# Fitting an antibody to TusB

The starting design is an antibody Fv set against TusB, a sulfurtransferase complex subunit from Simiduia. All structures and binding outcomes here are predictions from modelling, not measurements.

Target, possibly a single domain: MTTLHIVSKSLANADVQIALVTAQKKDAIVLIGDAVYALFDKSTIETKAKIFALSPDLNARGLDISTDTIQTIVELVDYAGFVKLTESHHPIVSWY

Starting design: VH: QVQLQESGPGLVKPSETLSLTCTVSGYSISNVFDWNWIRQPFGKGLEWMGYIDDDDETVFNPSLKNRVTISRDTSKNQFSLKLSSVTAADTAVYYCARDQSGQQLDYWGQGTTVTVSS VL: DIQMTQSPSSLSASVGDRVTITCRASQDIDDYLNWYQQKPGKAPKLLIYYASLLKSGVPSRFSGSGSGTDYTFTISSLQPEDIATYFCQQTYDDTYTFGGGTKLEIK

Structure prediction before any mutation:
């Protein structure tokens, strides 16, 4: 059983931090909306889950991680990749 | 940037123990990832050997299970492989690699050749 | 153990050709399948994960598809720099079995 966590609020939020700490291997966390700003504060990201960020939401905010070391732990996905994540994980939990 | 570098003797005699160390820079091995050893005989495929995780739990390839030990030294940011009772069949290039979330080997060392010969 | 059967073992193609490589798993691996490129004398490089997701920075001519037990890796238009051996890998369980590899050459 592998959970997808869809996060659109701050990773500093206590509920989101609990999700990060309790996540298992093969779980996924996808940052959308304003949550993509967390990529620029690496101290809030430590988890066993694979971390993704929705690239359209980075683009909409003028954010670019191509030269940032956060790339070593976060993978960008487009809308098609996001759909793939929702198809390959169950249950899906949203943090908004 | 994350870099991994294998080190150890390039020549090992049959029946002895092969011992390799992977030095990691740009990332702490205490973080929540798995640290893997993979080998490749010349001209052949890749064989996953095992990993050690951030809780010091290990998982080994069943075909090697009685001969493989993996350990880490967090003070040196290193993890190590020991393979006992080697034969010529253990001659290969040995790679260390980081596994993110049990799903992908995303950073690899350059590899080190180990030859088992009298 | 999950066995990975990769085919073909070698392949020759011309620049511009569409290249297809397949992997079959001995059981359903739920899209937990990676594709690696290994150039001569180098470590493998991850290209595709979750069967079909492209790693950042990997050219779009590379793609993956499939599900269940049958997976396909495709290069849409072969380039000279794509000379390499390609490996699939399952990550469904903790044994991380690789396919036998496909050596790709330009004719």
């Amino acid at each position: 059983m592998t959970t997808l966590h869809i996060v659109s609020k701050s990773l500093a939020n206590a509920d989101v931090q609990i999700a990060l700490v309790t996540a298992q291997k093969k779980d996924a966390i996808v940052l959308i909306g304003d949550a993509v700003y967390a990529l620029f504060d690496k101290s809030t990201i430590e988890t066993k889950a694979k971390i993704f960020a929705l690239s359209p939401d980075l683009n909409a905010r003028g954010l670019d991680i191509s030269t940032d070391t956060i790339q070593t732990i976060v993978e960008l996905v487009d809308y098609a990749g996001f759909v793939k994540l929702t198809e390959s994980h169950h249950p899906i939990v949203s943090w908004y | 940037q994350v870099q991994l570098q294998e080190s150890g003797p390039g020549l090992v005699k049959p029946s002895e123990t092969l011992s390799l160390t992977c030095t990691v820079s740009g990332y702490s091995i205490s973080n929540v990832f798995d640290w893997n050893w993979i080998r490749q005989p010349f001209g052949k495929g890749l064989e996953w050997m095992g990993y050690i995780d951030d809780d010091d739990e290990t998982v080994f390839n069943p075909s090697l299970k009685n001969r493989v030990t993996i350990s880490r030294d967090t003070s040196k940011n290193q993890f190590s492989l020991k393979l006992s009772s080697v034969t010529a069949a253990d001659t290969a290039v040995y790679y260390c690699a980081r596994d993110q979330s049990g799903q992908q080997l995303d950073y690899w060392g350059q590899g080190t050749t180990v030859t088992v010969s009298s | 153990d999950i066995q990975m059967t990769q085919s073909p073992s070698s392949l020759s193609a011309s620049v511009g050709d569409r290249v297809t490589i397949t992997c079959r798993a001995s059981q359903d691996i739920d899209d937990y399948l990676n594709w690696y490129q290994q150039k001569p004398g180098k470590a493998p490089k991850l290209l595709i994960y979750y069967a079909s997701l492209l790693k950042s920075g990997v050219p779009s001519r590379f793609s993956g598809s499939g599900s269940g037990t049958d997976y396909t890796f495709t290069i849409s238009s072969l380039q000279p720099e794509d000379i390499a051996t390609y490996f699939c890998q399952q990550t469904y369980d903790d044994t991380y079995t690789f396919g036998g590899g496909t050596k790709l050459e330009i004719k």

Numbering is sequential along each chain. Antibody residues are labelled heavy or light; the others belong to the target. The heavy CDR-H3 loop lies against Lys26 and the stretch from Lys48 to Lys50, while CDR-H1 touches Lys25 and Ile73. The light chain reaches Phe52, Glu75, Lys84 and His89.

Each variant is built on and compared with the reference, the best design so far.

## 1. Heavy D53F and light L53P

Heavy Asp53 grazes Lys25, and light Leu53 packs against Lys84. How do phenylalanine and proline fare?

Prediction: The pair is computed to be strongly unfavorable and is dropped. No reliable pose emerges, so contacts cannot explain why. Proline may distort CDR-L2, but neither mutation is tested alone.

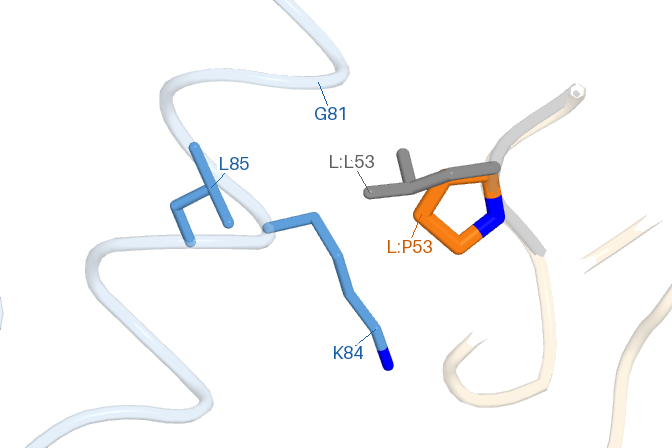
Light L53P, overlaid on the earlier pose near Gly81, Lys84 and Leu85, with the old side chain gray, the new one orange and target residues blue. These views use one predicted model apiece and draw its polar contacts as dashes; the discussion ignores those that don't recur across predictions.

## 2. Heavy S101Y and Y107K

Heavy Ser101 hydrogen-bonds to the backbone of Lys26, Lys48, Ala49 and Lys50; heavy Tyr107 rests on Thr72. What follows from replacing both?

Prediction: Binding is predicted to diminish sharply, and the reference stands. The placement becomes uncertain. A tyrosine ring may simply be too large for the serine's close quarters.

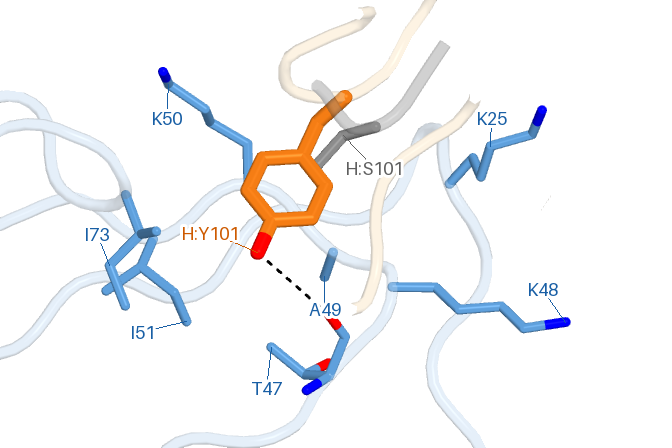
Heavy S101Y amid Lys25, Thr47 to Ile51, and Ile73.

## 3. Light S52N and Y92A

Light Ser52 brushes Lys84, and light Tyr92 brushes Lys26. Do these contacts matter?

Prediction: Expected affinity is essentially unchanged, so neither mutation is kept. Light Asn52 makes a backbone hydrogen bond to Lys84, but light Asp31 loses its salt bridge there, and light Ala92 has no lasting contact. The tyrosine appears dispensable.

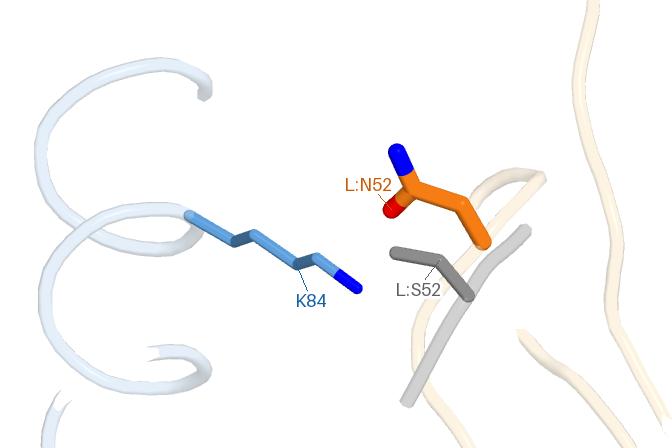
Light S52N beside Lys84.

## 4. Heavy R98V and light Y50R

Heavy Arg98 hydrogen-bonds to the Thr72 backbone. Light Tyr50 packs against His89 and hydrogen-bonds to it. What do valine and arginine do here?

Prediction: They are expected to reduce affinity greatly and are discarded. Without a dependable pose, the cause is unclear. Trading an aromatic ring for positive charge near a lysine-rich surface is one plausible cost.

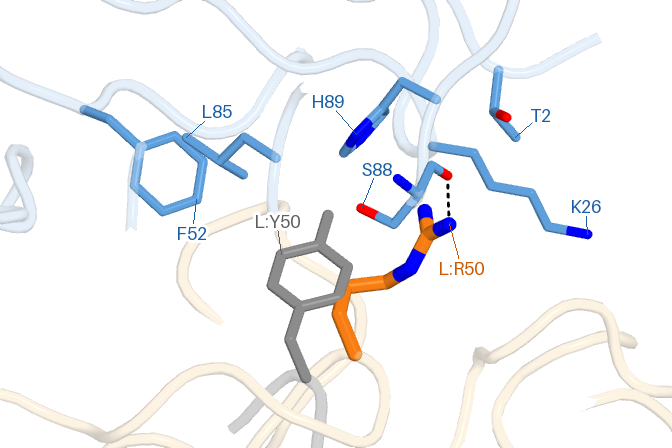
Light Y50R with Thr2, Lys26, Phe52, Leu85, Ser88 and His89.

## 5. Light S52P and L54T

Light Ser52 and Leu54 only skim Lys84 and Glu75, respectively. How does CDR-L2 respond to proline and threonine?

Prediction: The variant is computed to be roughly neutral and is set aside. Light Pro52 packs against Lys84, while light Thr54 makes no steady contact. Both positions seem peripheral.

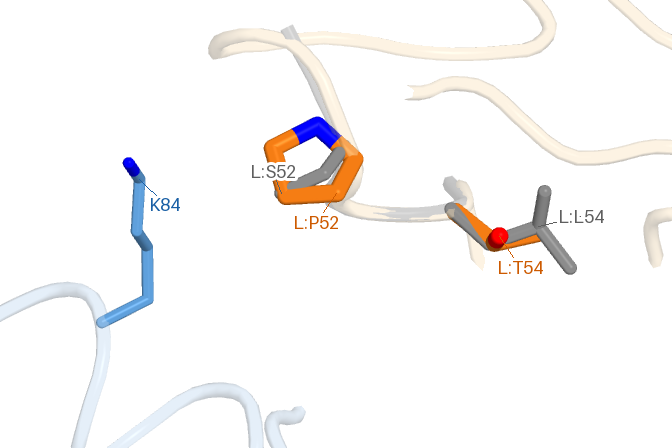
Light S52P and L54T near Lys84.

## 6. Heavy D34L and R98N

Heavy Asp34 forms a salt bridge with Lys25, and heavy Arg98 bonds to the Thr72 backbone. What happens when both become uncharged?

Prediction: Predicted binding holds about level, and the reference remains. Both interactions disappear, but heavy Tyr51 hydrogen-bonds to Lys25, and heavy Tyr27 and Phe33 settle against Thr72. These neighbors may compensate.

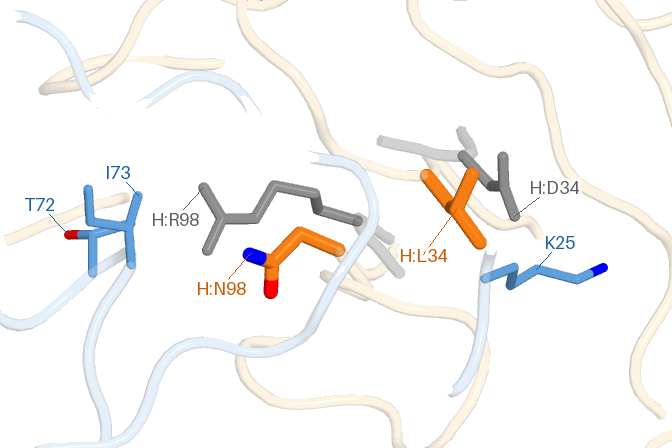
Heavy D34L and R98N with Lys25, Thr72 and Ile73.

## 7. Heavy V32K and light L53M

Heavy Val32 lies against Glu46, Thr47 and Lys48, and light Leu53 against Lys84. What is the effect of longer side chains?

Prediction: The pair is predicted to boost binding and becomes the reference. Light Met53 spans Gly81, Lys84 and Leu85, suggesting that its flexible, nonpolar chain fits this helix better. Heavy Lys32 retains Thr47 and Lys48, and heavy Asp54 gains a salt bridge to Lys48. Either mutation could contribute.

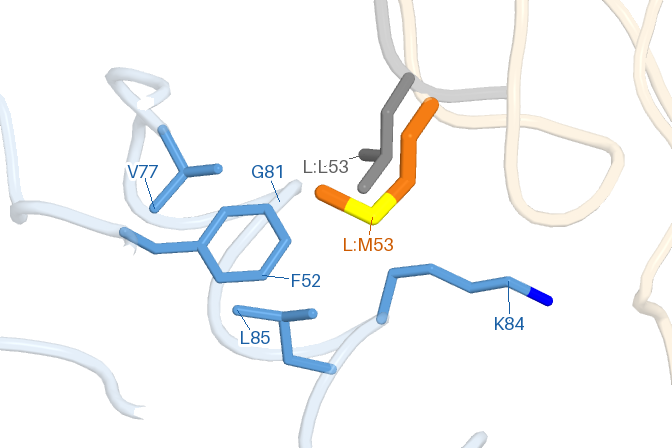
Light L53M with Phe52, Val77, Gly81, Lys84 and Leu85.

## 8. Light Y49H and Y92K

Light Tyr49, a framework residue, covers Lys50, Phe52 and Glu75; light Tyr92 grazes Lys26. How do histidine and lysine compare?

Prediction: Little change in affinity is expected, and neither is adopted. Light His49 keeps Phe52 and Glu75 and hydrogen-bonds to the latter, perhaps offsetting other contacts lost at Lys50 and Glu75. Light Lys92 remains marginal.

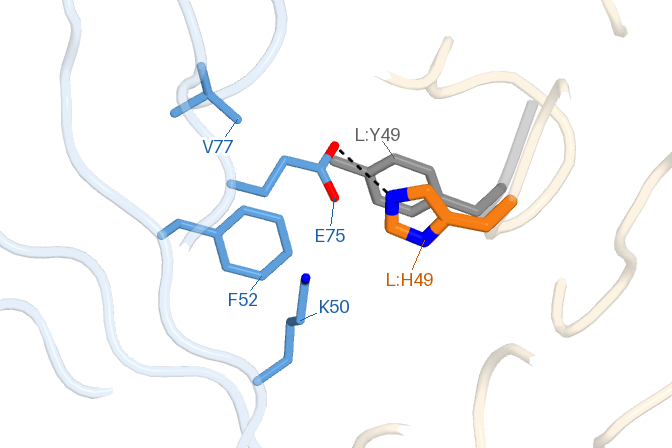
Light Y49H with Lys50, Phe52, Glu75 and Val77.

## 9. Heavy N31I and Q100D

Heavy Asn31 brushes Glu46. Heavy Gln100 hydrogen-bonds to Lys50 and the Ile73 backbone. What do isoleucine and aspartate bring?

Prediction: This variant is expected to enhance affinity, and both mutations carry forward. Heavy Asp100 gives up Ile73 but forms a salt bridge with Lys50. Heavy Lys32 now bonds to the Thr47 and Ala49 backbone, and heavy Asp55 pairs with Lys48. Charge matching is a likely contributor, though heavy Ile31, lacking steady contact, could act indirectly.

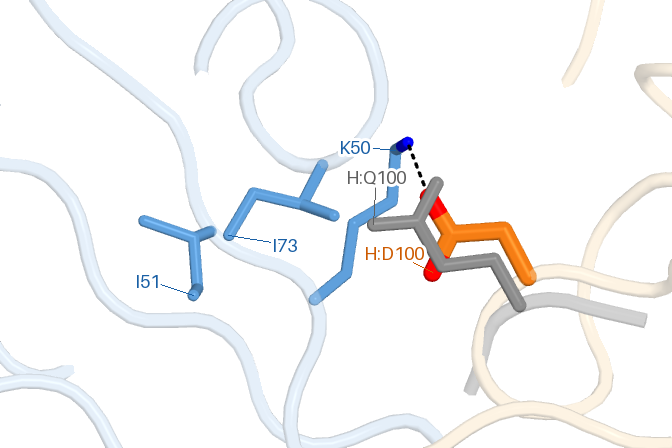
Heavy Q100D beside Lys50, Ile51 and Ile73.

## 10. Heavy Q103V and light Y32W

Heavy Gln103 and light Tyr32 both pack against Lys26. What comes of shrinking one and enlarging the other?

Prediction: The combination is computed to be favorable and becomes the reference. Light Trp32 covers both Thr2 and Lys26, while heavy Val103 packs on Lys50. Heavy Ser101 and Gly102 gain hydrogen bonds to Ala49 and Lys26, respectively. Together, the nonpolar replacements may seat CDR-H3 better against the lysines' hydrocarbon stems.

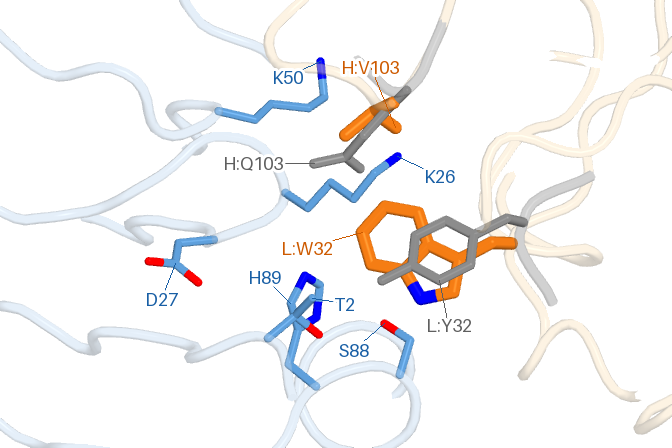
Light Y32W and heavy Q103V with Thr2, Lys26, Asp27, Lys50, Ser88 and His89.

## 11. Heavy S101G and light T91S

Heavy Ser101 bonds to the backbone at Lys26 and Lys48 to Lys50; light Thr91 bonds to Lys26 through its own backbone. What does trimming them do?

Prediction: The computed effect is about neutral, leaving the reference in place. Both backbone bonds to Lys26 survive, although heavy Gly101 loses the other contacts. Alongside S101Y, this suggests that small size matters more than the serine hydroxyl.

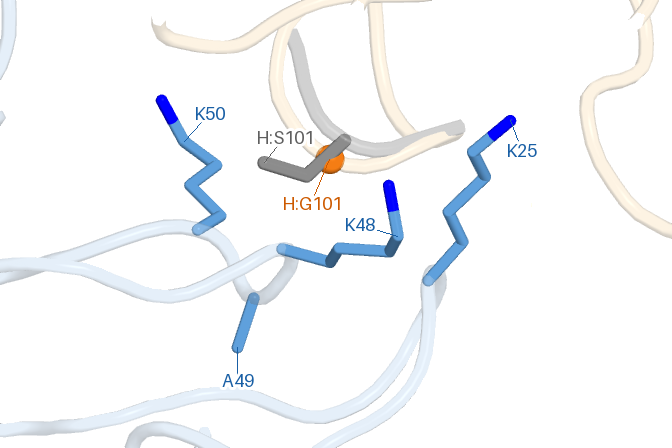
Heavy S101G near Lys25, Lys48, Ala49 and Lys50.

## 12. Heavy D53W and light S56N

Heavy Asp53 now has no steady target contact, and light Ser56 skims Glu75. What do larger residues change?

Prediction: Binding is predicted to stay much the same, and neither is retained. Heavy Trp53 packs on Lys25, heavy Asp55 loses its salt bridge, and light Asn56 only grazes Glu75 and Leu76. An aromatic seems tolerable at heavy position 53, casting more suspicion on light L53P in variant 1.

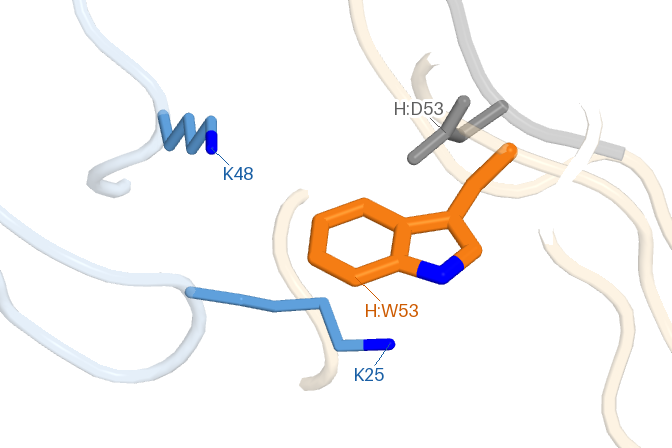
Heavy D53W near Lys25 and Lys48.

## 13. Heavy G102L and light Y96R

Heavy Gly102 makes a backbone hydrogen bond to Lys26, which light Tyr96 barely reaches. How do leucine and arginine fit?

Prediction: A large reduction in affinity is expected, so both are rejected. Heavy Leu102 packs against Lys26, Lys50 and Phe52, but its backbone bond disappears, as do heavy Ser101's bond and heavy Val103's packing at Lys50. Light Arg96 sits near the like-charged Lys25. Crowding, repulsion or both could be responsible.

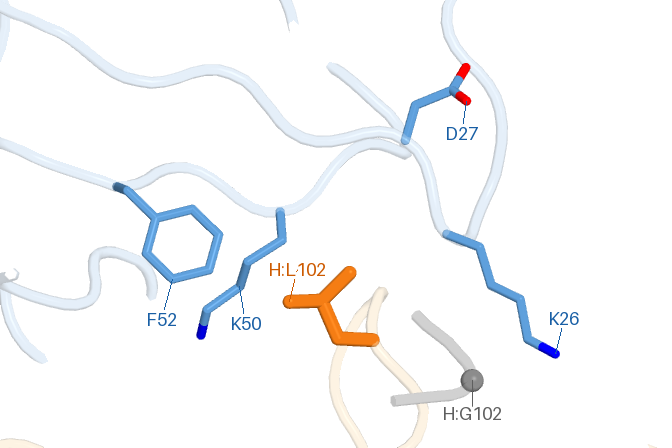
Heavy G102L with Lys26, Asp27, Lys50 and Phe52, the old binder overlaid on the new pose.

## 14. Heavy R98T and light T91E

Heavy Arg98 bonds to the Thr72 backbone, and the backbone of light Thr91 to Lys26. What is the effect of threonine and glutamate?

Prediction: The pair is predicted to diminish binding and is not kept. Heavy Thr98 loses Thr72, while light Glu91 keeps the backbone bond without forming a salt bridge. Since R98N was tolerated in variant 6, an unpaired glutamate may be the cost, but the contacts do not settle it.

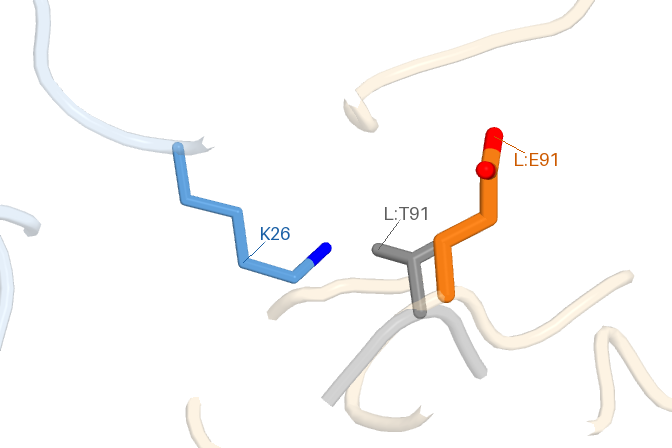
Light T91E beside Lys26.

## 15. Heavy Y51H and D55Q

Heavy Tyr51 hydrogen-bonds to Lys25, and heavy Asp55 forms a salt bridge with Lys48. How do histidine and glutamine compare?

Prediction: Expected affinity scarcely moves, and the reference stays. Both interactions fade, along with heavy Asp54's salt bridge, while light Asp31 pairs with Lys84. These CDR-H2 contacts may be too solvent-exposed to contribute much.

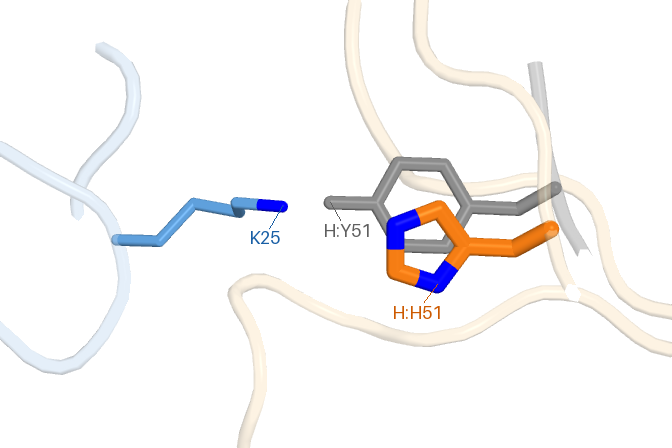
Heavy Y51H beside Lys25.

## What the target wants

The best design is variant 10, carrying heavy N31I, V32K, Q100D and Q103V with light Y32W and L53M. It has a confidently modelled interface and is predicted to bind far better than the start.

Final design: VH: QVQLQESGPGLVKPSETLSLTCTVSGYSISIKFDWNWIRQPFGKGLEWMGYIDDDDETVFNPSLKNRVTISRDTSKNQFSLKLSSVTAADTAVYYCARDDSGVQLDYWGQGTTVTVSS VL: DIQMTQSPSSLSASVGDRVTITCRASQDIDDWLNWYQQKPGKAPKLLIYYASMLKSGVPSRFSGSGSGTDYTFTISSLQPEDIATYFCQQTYDDTYTFGGGTKLEIK

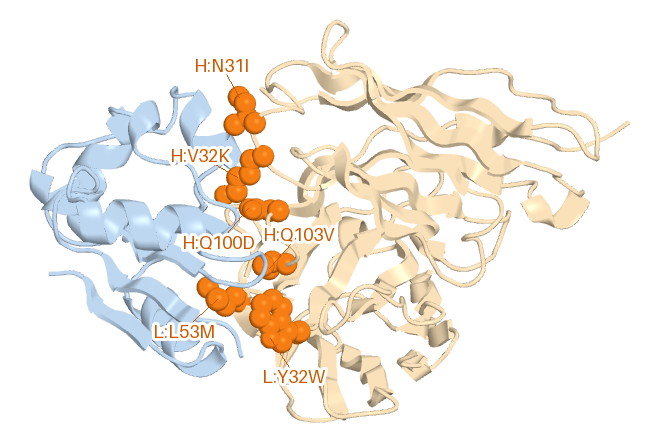
The final complex, with the target pale blue, the binder pale orange and side chains that differ from the start as orange spheres.

The predictions favor a compact CDR-H3 against Lys26 and Lys50: aspartate at heavy 100 for a salt bridge, serine or glycine at 101, glycine at 102 and valine at 103. Around it, they favor tryptophan at light 32 over Thr2 and Lys26, methionine at light 53 along the Gly81 to Leu85 helix, and lysine at heavy 32 reaching the target backbone. Aromatics remain at light 49 against Phe52, light 50 against His89, and heavy 27 and 33 against Ile73. Because mutations come in pairs, individual credit is an inference.

The predictions argue against bulk at heavy 101 or 102, proline at light 53, arginine at light 50 or 96, and possibly glutamate at light 91. Salt bridges to Lys25 and Lys48 appear replaceable, so charge pairing looks most useful at Lys50, within a closely fitting loop.